Reshaping a helical minibinder against a sensor histidine kinase

A lone tyrosine sits among the beta strands of this site on a sensor histidine kinase from Rossellomorea, in the company of isoleucines, threonines and acidic side chains.

Target sequence: MIKHYLSFAKPHPAEEVELDVRMEILRTKDIIMPLALQKGVTMDVELIHIHSIKGDSNKLQQVLINVMKNGIEAIESGGSLSVISYDEKEKLFIAFQDTGIGMTYKQVTRLGEPYFSLKGTKGTGLGMMTVYQMVDAMSGKVNVQSKKCHGTTITLSFPSVTG

The starting binder, 68 residues long: MPETRFQILFRRLRRVARVIERKGARASPRLRRVLRRAIRAFHRFLAGDDDALALLDDEEDERVLRAE

Predicted starting complex, target first:
């Protein structure tokens, strides 16, 4: 909670800048890798996008941390989090697929609600709300596909700068 | 557990992307078409298209990958 509010409440620096999404994903992977190792989760990352996006580095980092952390934490024992990026038309896509517990349709429709959490008291319930808000602030979209016991795929899309 | 559609598509993308990375400027137009096909299939899958795997041409793609 405090991380999300501090980031949200900070004065924004100069407006949006061109971001190196590859570097931001790899930086976030390094940050999250200790959690993945602790849970015995394999991370598979394949970055095949070419274009950049306009946005705020701190917002993108928070989005990436929240999504990767949620994916790793949804895995009960031994599994994988796959991250793939690609360009399609004039958008950059980042997909995160976990082999975790998954969600029912009703649970998916509640993602992004304040304080909604599948982790009970262990989660703040604000992580996905932050993801939706910050992706929207960068003119992006969030898509979630999930089925109970079949894992979750979260796909982010952003307008690309050079496409 | 059986390989999911996501895993099939991800494995294909990873293989093609790594071949292209290894070849660099020497990657043929045919190899680049294999990558584009794999990206398109993955994108269709993420959009909920149940027929996304039909966009792959496993025999032709394998032939191109072996020739590279």
């Amino acid at each position: 909670m405090i991380k999300h509010y501090l980031s949200f409440a900070k004065p924004h620096p100069a407006e949006e800048v061109e971001l190196d999404v590859r570097m931001e994903i790899l930086r976030t992977k390094d940050i999250i890798m200790p959690l993945a190792l602790q849970k015995g989760v394999t991370m598979d990352v394949e970055l095949i996008h070419i274009h950049s996006i306009k946005g705020d580095s701190n917002k993108l980092q928070q989005v990436l941390i929240n999504v990767m952390k949620n994916g790793i934490e949804a895995i009960e024992s031994g599994g994988s989090l796959s991250v793939i990026s690609y360009d399609e038309k004039e958008k950059l896509f980042i997909a995160f697929q976990d082999t975790g517990i998954g969600m029912t349709y009703k649970q998916v429709t509640r993602l992004g609600e304040p304080y909604f959490s599948l982790k009970g008291t262990k989660g703040t319930g604000l992580g996905m709300m932050t993801v939706y808000q910050m992706v929207d602030a960068m003119s992006g979209k969030v898509n979630v596909q999930s089925k109970k016991c079949h894992g979750t795929t979260i796909t982010l899309s952003f307008p690309s700068v050079t496409g | 557990m059986p390989e999911t559609r996501f895993q099939i598509l991800f494995r294909r993308l990873r293989r093609v992307a790594r071949v292209i990375e290894r070849k660099g400027a020497r990657a043929s137009p045919r190899l680049r078409r294999v990558l584009r096909r794999a990206i398109r299939a993955f994108h269709r899958f993420l959009a909920g298209d149940d027929d996304a795997l039909a966009l792959l041409d496993d025999e032709e793609d394998e032939r191109v990958l072996r020739a590279e």

All structures and effects on binding here come from computation, so they are plausible estimates and not measurements. Replacements are always in the binder, and each mutant is built on and compared with the baseline, the best design so far.

Leu35Phe enlarges a residue in the binder's second helix that just grazes target Ile48. Claim: mutant and baseline are predicted to bind about equally. True or false?

Result: False; predicted binding is far worse. No reliable binding arrangement emerges, perhaps because the rigid ring does not fit where leucine does.

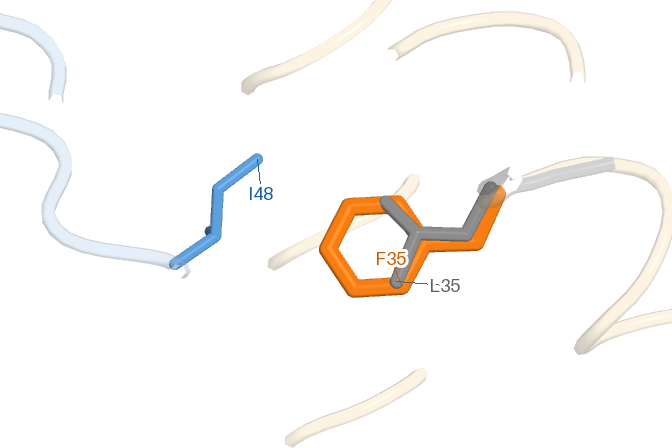
Leu35Phe overlaid on the earlier pose near target Ile48, with the old side chain gray, the new one orange and target residues blue. Dashes in these pictures mark polar contacts in a single prediction; the description keeps to bonds found in a majority of the models.

Phe45Lys puts a charge in the second helix, where the ring only brushes target Gln145. Is it harmful or helpful to the modelled complex?

Result: Harmful. The binder's placement becomes uncertain, which so slight an original contact does not explain.

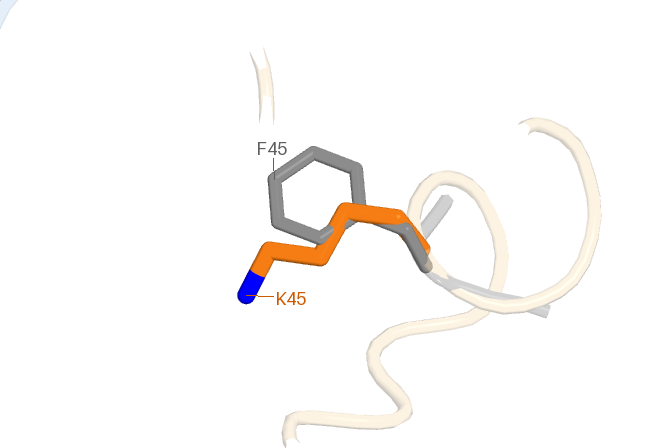
Phe45Lys overlaid on the earlier pose, with no target residue near enough to draw.

Ile39Arg/Glu68Asn changes a second-helix residue resting against target Ile48 and Tyr86, plus the terminal residue, which has no lasting contact. Is predicted binding gained or reduced?

Result: Greatly reduced. The mutant finds no dependable position. Arginine may suit this largely nonpolar patch poorly, although the two replacements cannot be separated here.

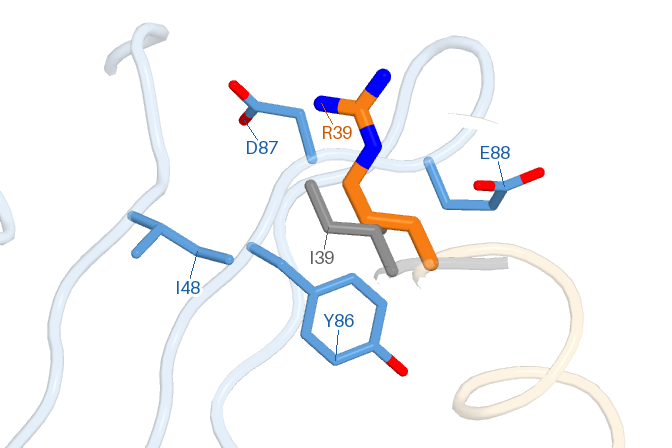
Ile39Arg with target Ile48, Tyr86, Asp87 and Glu88.

Glu21Arg/Phe42Tyr reverses a first-helix charge that has no steady partner and adds a hydroxyl to a second-helix ring lying against target Ile84 and Tyr86. Claim: predicted binding stays about the same. True or false?

Result: False; the mutant is predicted to bind far better and becomes the baseline. Arg21 forms a salt bridge with target Glu46, and Tyr42 hydrogen-bonds to target Thr155. The binder shifts: its Thr4 reaches target His150, its Phe6 moves from target Ser82 and Gln97 to Gln145 and Thr153, and its Phe10 leaves target Asp44. Both new polar pairings plausibly help, but neither is tested alone.

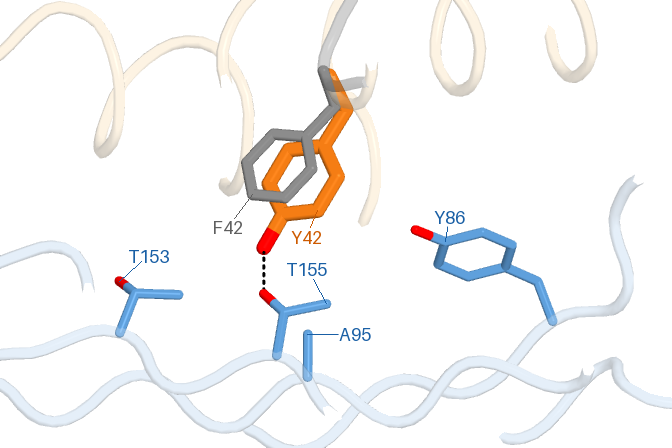
Phe42Tyr with target Tyr86, Ala95, Thr153 and Thr155, the old binder overlaid on the new pose.

Met1Phe/Leu13Arg alters a loop residue touching target His150 and a first-helix leucine touching target Ile84 and Tyr86. Is the pair expected to harm or help the complex?

Result: Harm it, severely. No convincing complex forms. Putting a charge against nonpolar Ile84 is a likely cost, though Met1Phe may contribute.

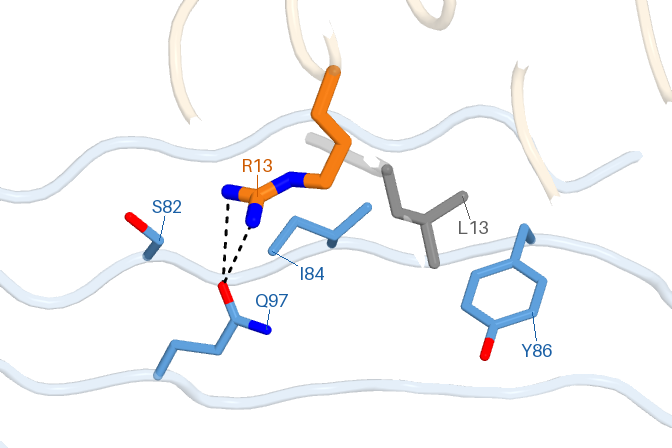
Leu13Arg with target Ser82, Ile84, Tyr86 and Gln97.

Phe10Thr shrinks a first-helix side chain that spans target Ser82, Ile84, Ala95, Gln97 and Thr153. Is computed binding gained or reduced?

Result: Reduced, by a wide margin. The binder has no clear placement, probably because small, polar threonine cannot cover several strands as the ring does.

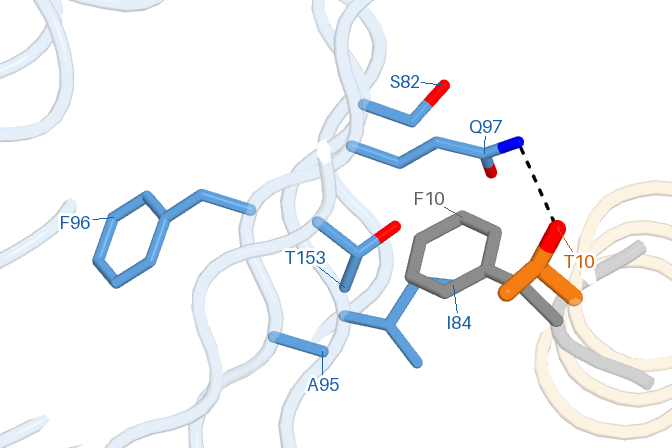
Phe10Thr with target Ser82, Ile84, Ala95, Phe96, Gln97 and Thr153.

Phe10Leu exchanges the same ring, over the same target patch, for a branched nonpolar side chain. Claim: mutant and baseline are expected to bind about equally. True or false?

Result: False; the prediction is far worse. Again the complex is poorly defined. Nonpolar character alone seems insufficient, suggesting that the ring's size or flatness matters.

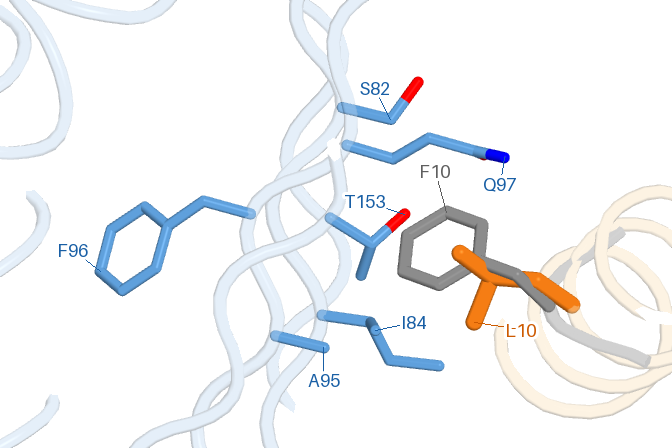
Phe10Leu with target Ser82, Ile84, Ala95, Phe96, Gln97 and Thr153.

Phe10His/His43Met changes that ring together with a second-helix histidine that hydrogen-bonds to target Tyr86 and nestles against it, Glu88 and Phe93. Is this harmful or helpful to the modelled complex?

Result: Very harmful. No trustworthy arrangement appears. Histidine is smaller and more polar than phenylalanine, and methionine is unlikely to keep the hydrogen bond; either could account for the loss.

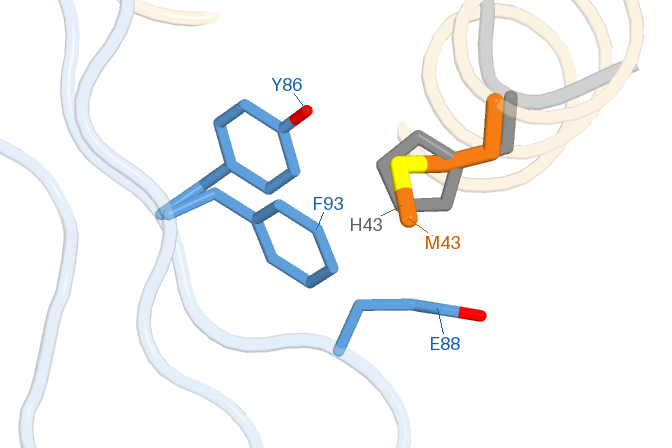
His43Met overlaid on the earlier pose, with target Tyr86, Glu88 and Phe93.

Ala17Val adds two methyl groups to a first-helix residue touching target Ile48. Is predicted binding gained or reduced?

Result: Gained, and the replacement joins the baseline. Val17 reaches target Glu46 and Ile84 as well as Ile48, while binder Arg21 settles against target Glu46 and Ile48. Valine probably fills space that alanine leaves empty.

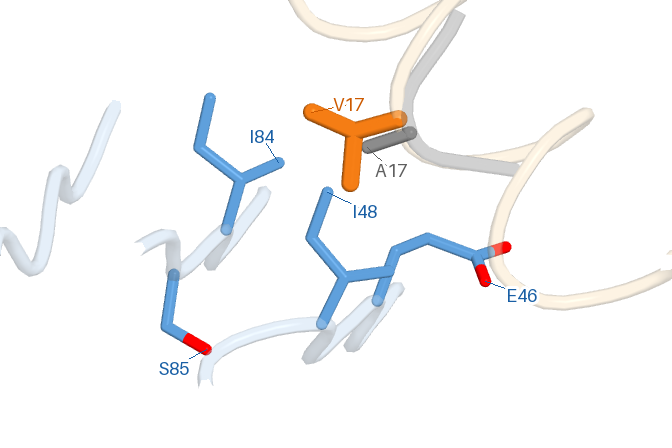
Ala17Val with target Glu46, Ile48, Ile84 and Ser85.

Ile39Arg now comes alone, replacing an isoleucine that in this baseline lies against target Tyr86 and Glu88. Claim: computed binding is about equal with either residue. True or false?

Result: False; computed binding is far worse with arginine. Yet Arg39 keeps both contacts, adds a salt bridge to target Glu88 and hydrogen-bonds to the backbone of target Asp87. These contacts do not explain the loss. Possibly, stripping water from a long charged side chain and holding it still costs more than the new bonds return.

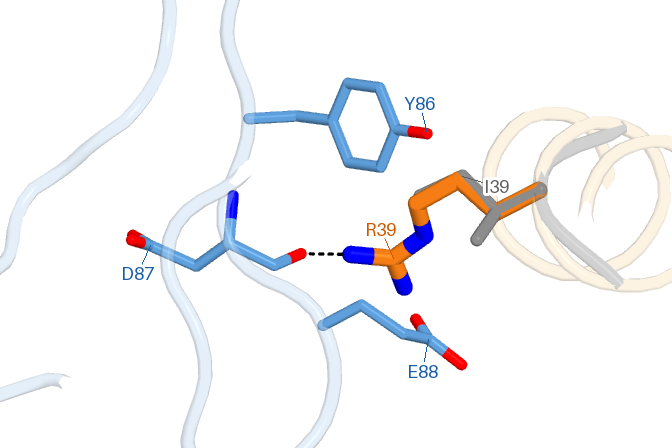
Ile39Arg with target Tyr86, Asp87 and Glu88.

Phe10Met puts a flexible chain in place of the ring covering target Ile84, Ala95, Gln97 and Thr153. Is it predicted to harm or help the complex?

Result: Harm it, greatly. The binder has no reliable position. Since methionine approaches phenylalanine in size, this strengthens the inference that the patch prefers a flat, rigid, nonpolar partner.

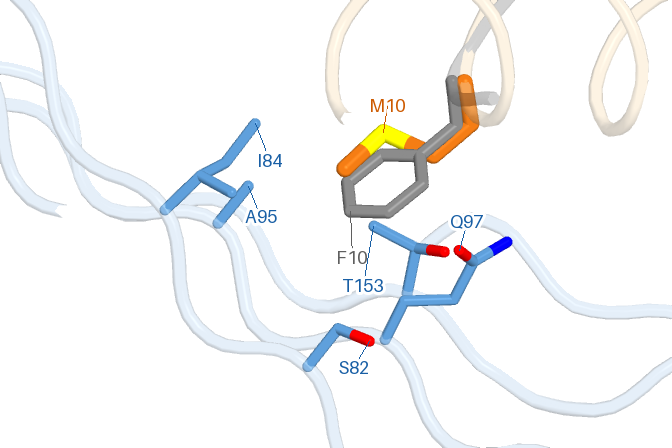
Phe10Met with target Ser82, Ile84, Ala95, Gln97 and Thr153.

Phe45Lys returns on the present baseline, where the ring rests against target Gln145. Is modelled binding gained or reduced?

Result: Neither; it is about unchanged, and the baseline keeps Phe45. Lys45 only skims target Gln145. The same replacement is harmful in the starting design, so the interface may now have enough support elsewhere to tolerate it.

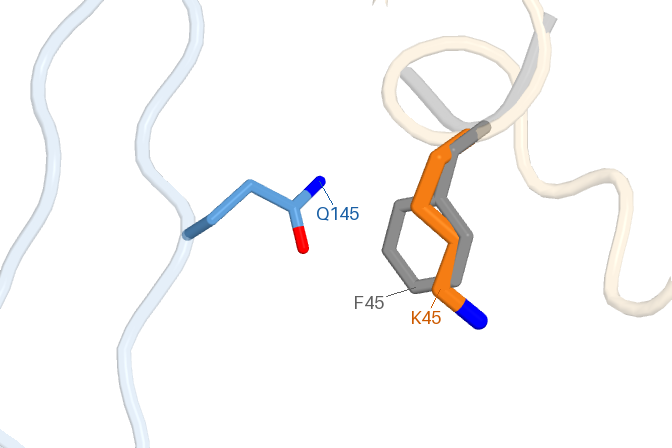
Phe45Lys with target Gln145.

Leu46Phe enlarges a second-helix residue that meets target Asn143, Gln145 and Thr155. Claim: the mutant about matches the baseline in predicted binding. True or false?

Result: False; it is predicted to bind worse. Of those partners, Phe46 keeps only Asn143. Binder Thr4 gains contact with target Lys147, but binder Arg18 loses a salt bridge to target Asp44. The ring seems to fit this spot less well than leucine.

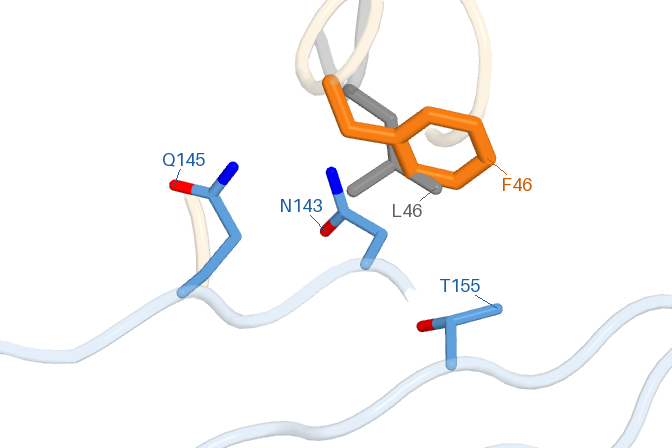
Leu46Phe with target Asn143, Gln145 and Thr155.

Phe6Ile/Glu68Asn replaces a first-helix ring lying on target Gln145 and Thr153 and neutralizes the terminal side chain, which has no steady partner. Is the pair harmful or helpful to the computed complex?

Result: Helpful, and both replacements enter the baseline. Ile6 keeps the ring's partners, and Asn68 still has none. Binder Thr4 and Tyr42 gain close contact with target Lys147 and Thr155 respectively, while binder Gln7 stops leaning on target His150. A smaller residue at position 6 may let its neighbours settle, but a charge effect from Glu68Asn cannot be excluded.

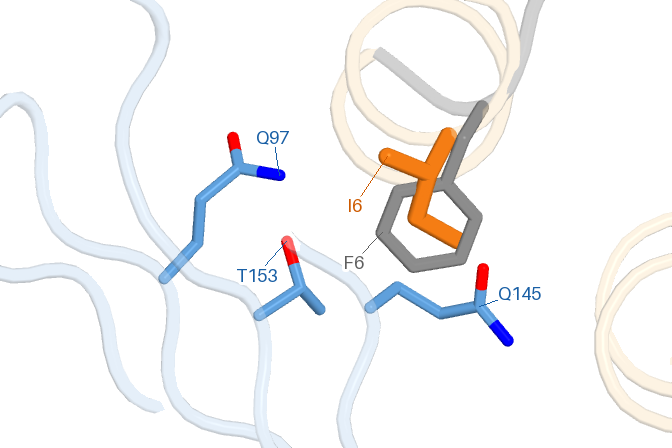
Phe6Ile with target Gln97, Gln145 and Thr153.

Leu9Ala/Tyr42Phe trims a first-helix leucine with no lasting target contact and removes the hydroxyl that bonds to target Thr155. Is predicted binding gained or reduced?

Result: Sharply reduced. Ala9 has no steady partner either, and Phe42 meets target Ala95 instead of Thr155. Binder Phe45 and Leu46 lose target Gln145, although binder Arg14 gains a hydrogen bond to target Ser82. The hydroxyl may anchor the second helix, but losing Leu9 could also disturb the binder's own fold.

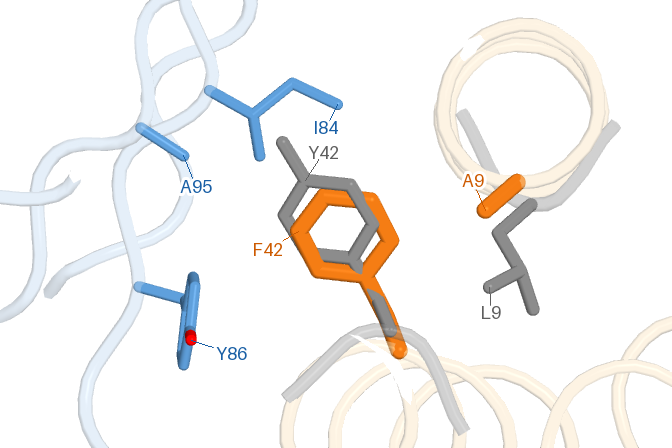
Leu9Ala/Tyr42Phe with target Ile84, Tyr86 and Ala95, the old binder overlaid on the new pose.

Arg21Glu/Tyr42Phe restores two starting residues. The arginine pairs with target Glu46 and touches Ile48, while the tyrosine bonds to and rests on target Thr155. Claim: mutant and baseline are expected to bind about equally. True or false?

Result: False; expected binding is far worse. No well-defined complex remains. Likely causes are repulsion from target Glu46 and the missing hydrogen bond, in unknown proportions.

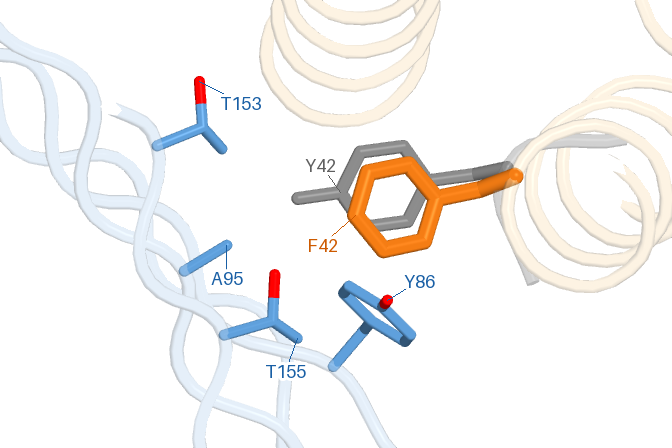
Tyr42Phe overlaid on the earlier pose, with target Tyr86, Ala95, Thr153 and Thr155.

The best design overall carries Phe6Ile/Ala17Val/Glu21Arg/Phe42Tyr/Glu68Asn. It is predicted to bind far better than the start, through a confidently modelled interface.

Final sequence: MPETRIQILFRRLRRVVRVIRRKGARASPRLRRVLRRAIRAYHRFLAGDDDALALLDDEEDERVLRAN

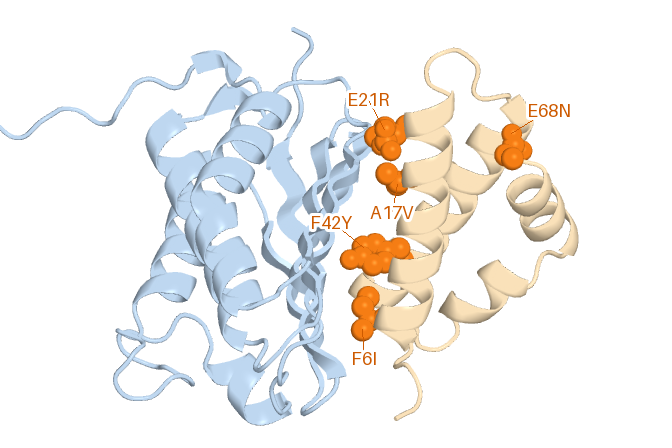
The whole final complex, with the target pale blue, the binder pale orange and side chains that differ from the start as orange spheres.

The predictions favor a binder that lays nonpolar side chains across the target's strands: phenylalanine at position 10 over target Ile84 and Ala95, leucine at 13 and isoleucine at 39 by target Tyr86, and valine at 17 and leucine at 35 by target Ile48. Leucine at 46 suits the patch around target Gln145.

Around this core they favor arginine at 21 facing target Glu46 together with tyrosine at 42 bonding to target Thr155. The best design also keeps histidine at 43 against target Tyr86 and carries isoleucine at 6 with asparagine at 68, none of them tested alone. The predictions argue against threonine, leucine or methionine at 10, phenylalanine at 35 or 46, and arginine at 39 and probably 13. As position 39 shows, extra bonds need not mean better predicted binding.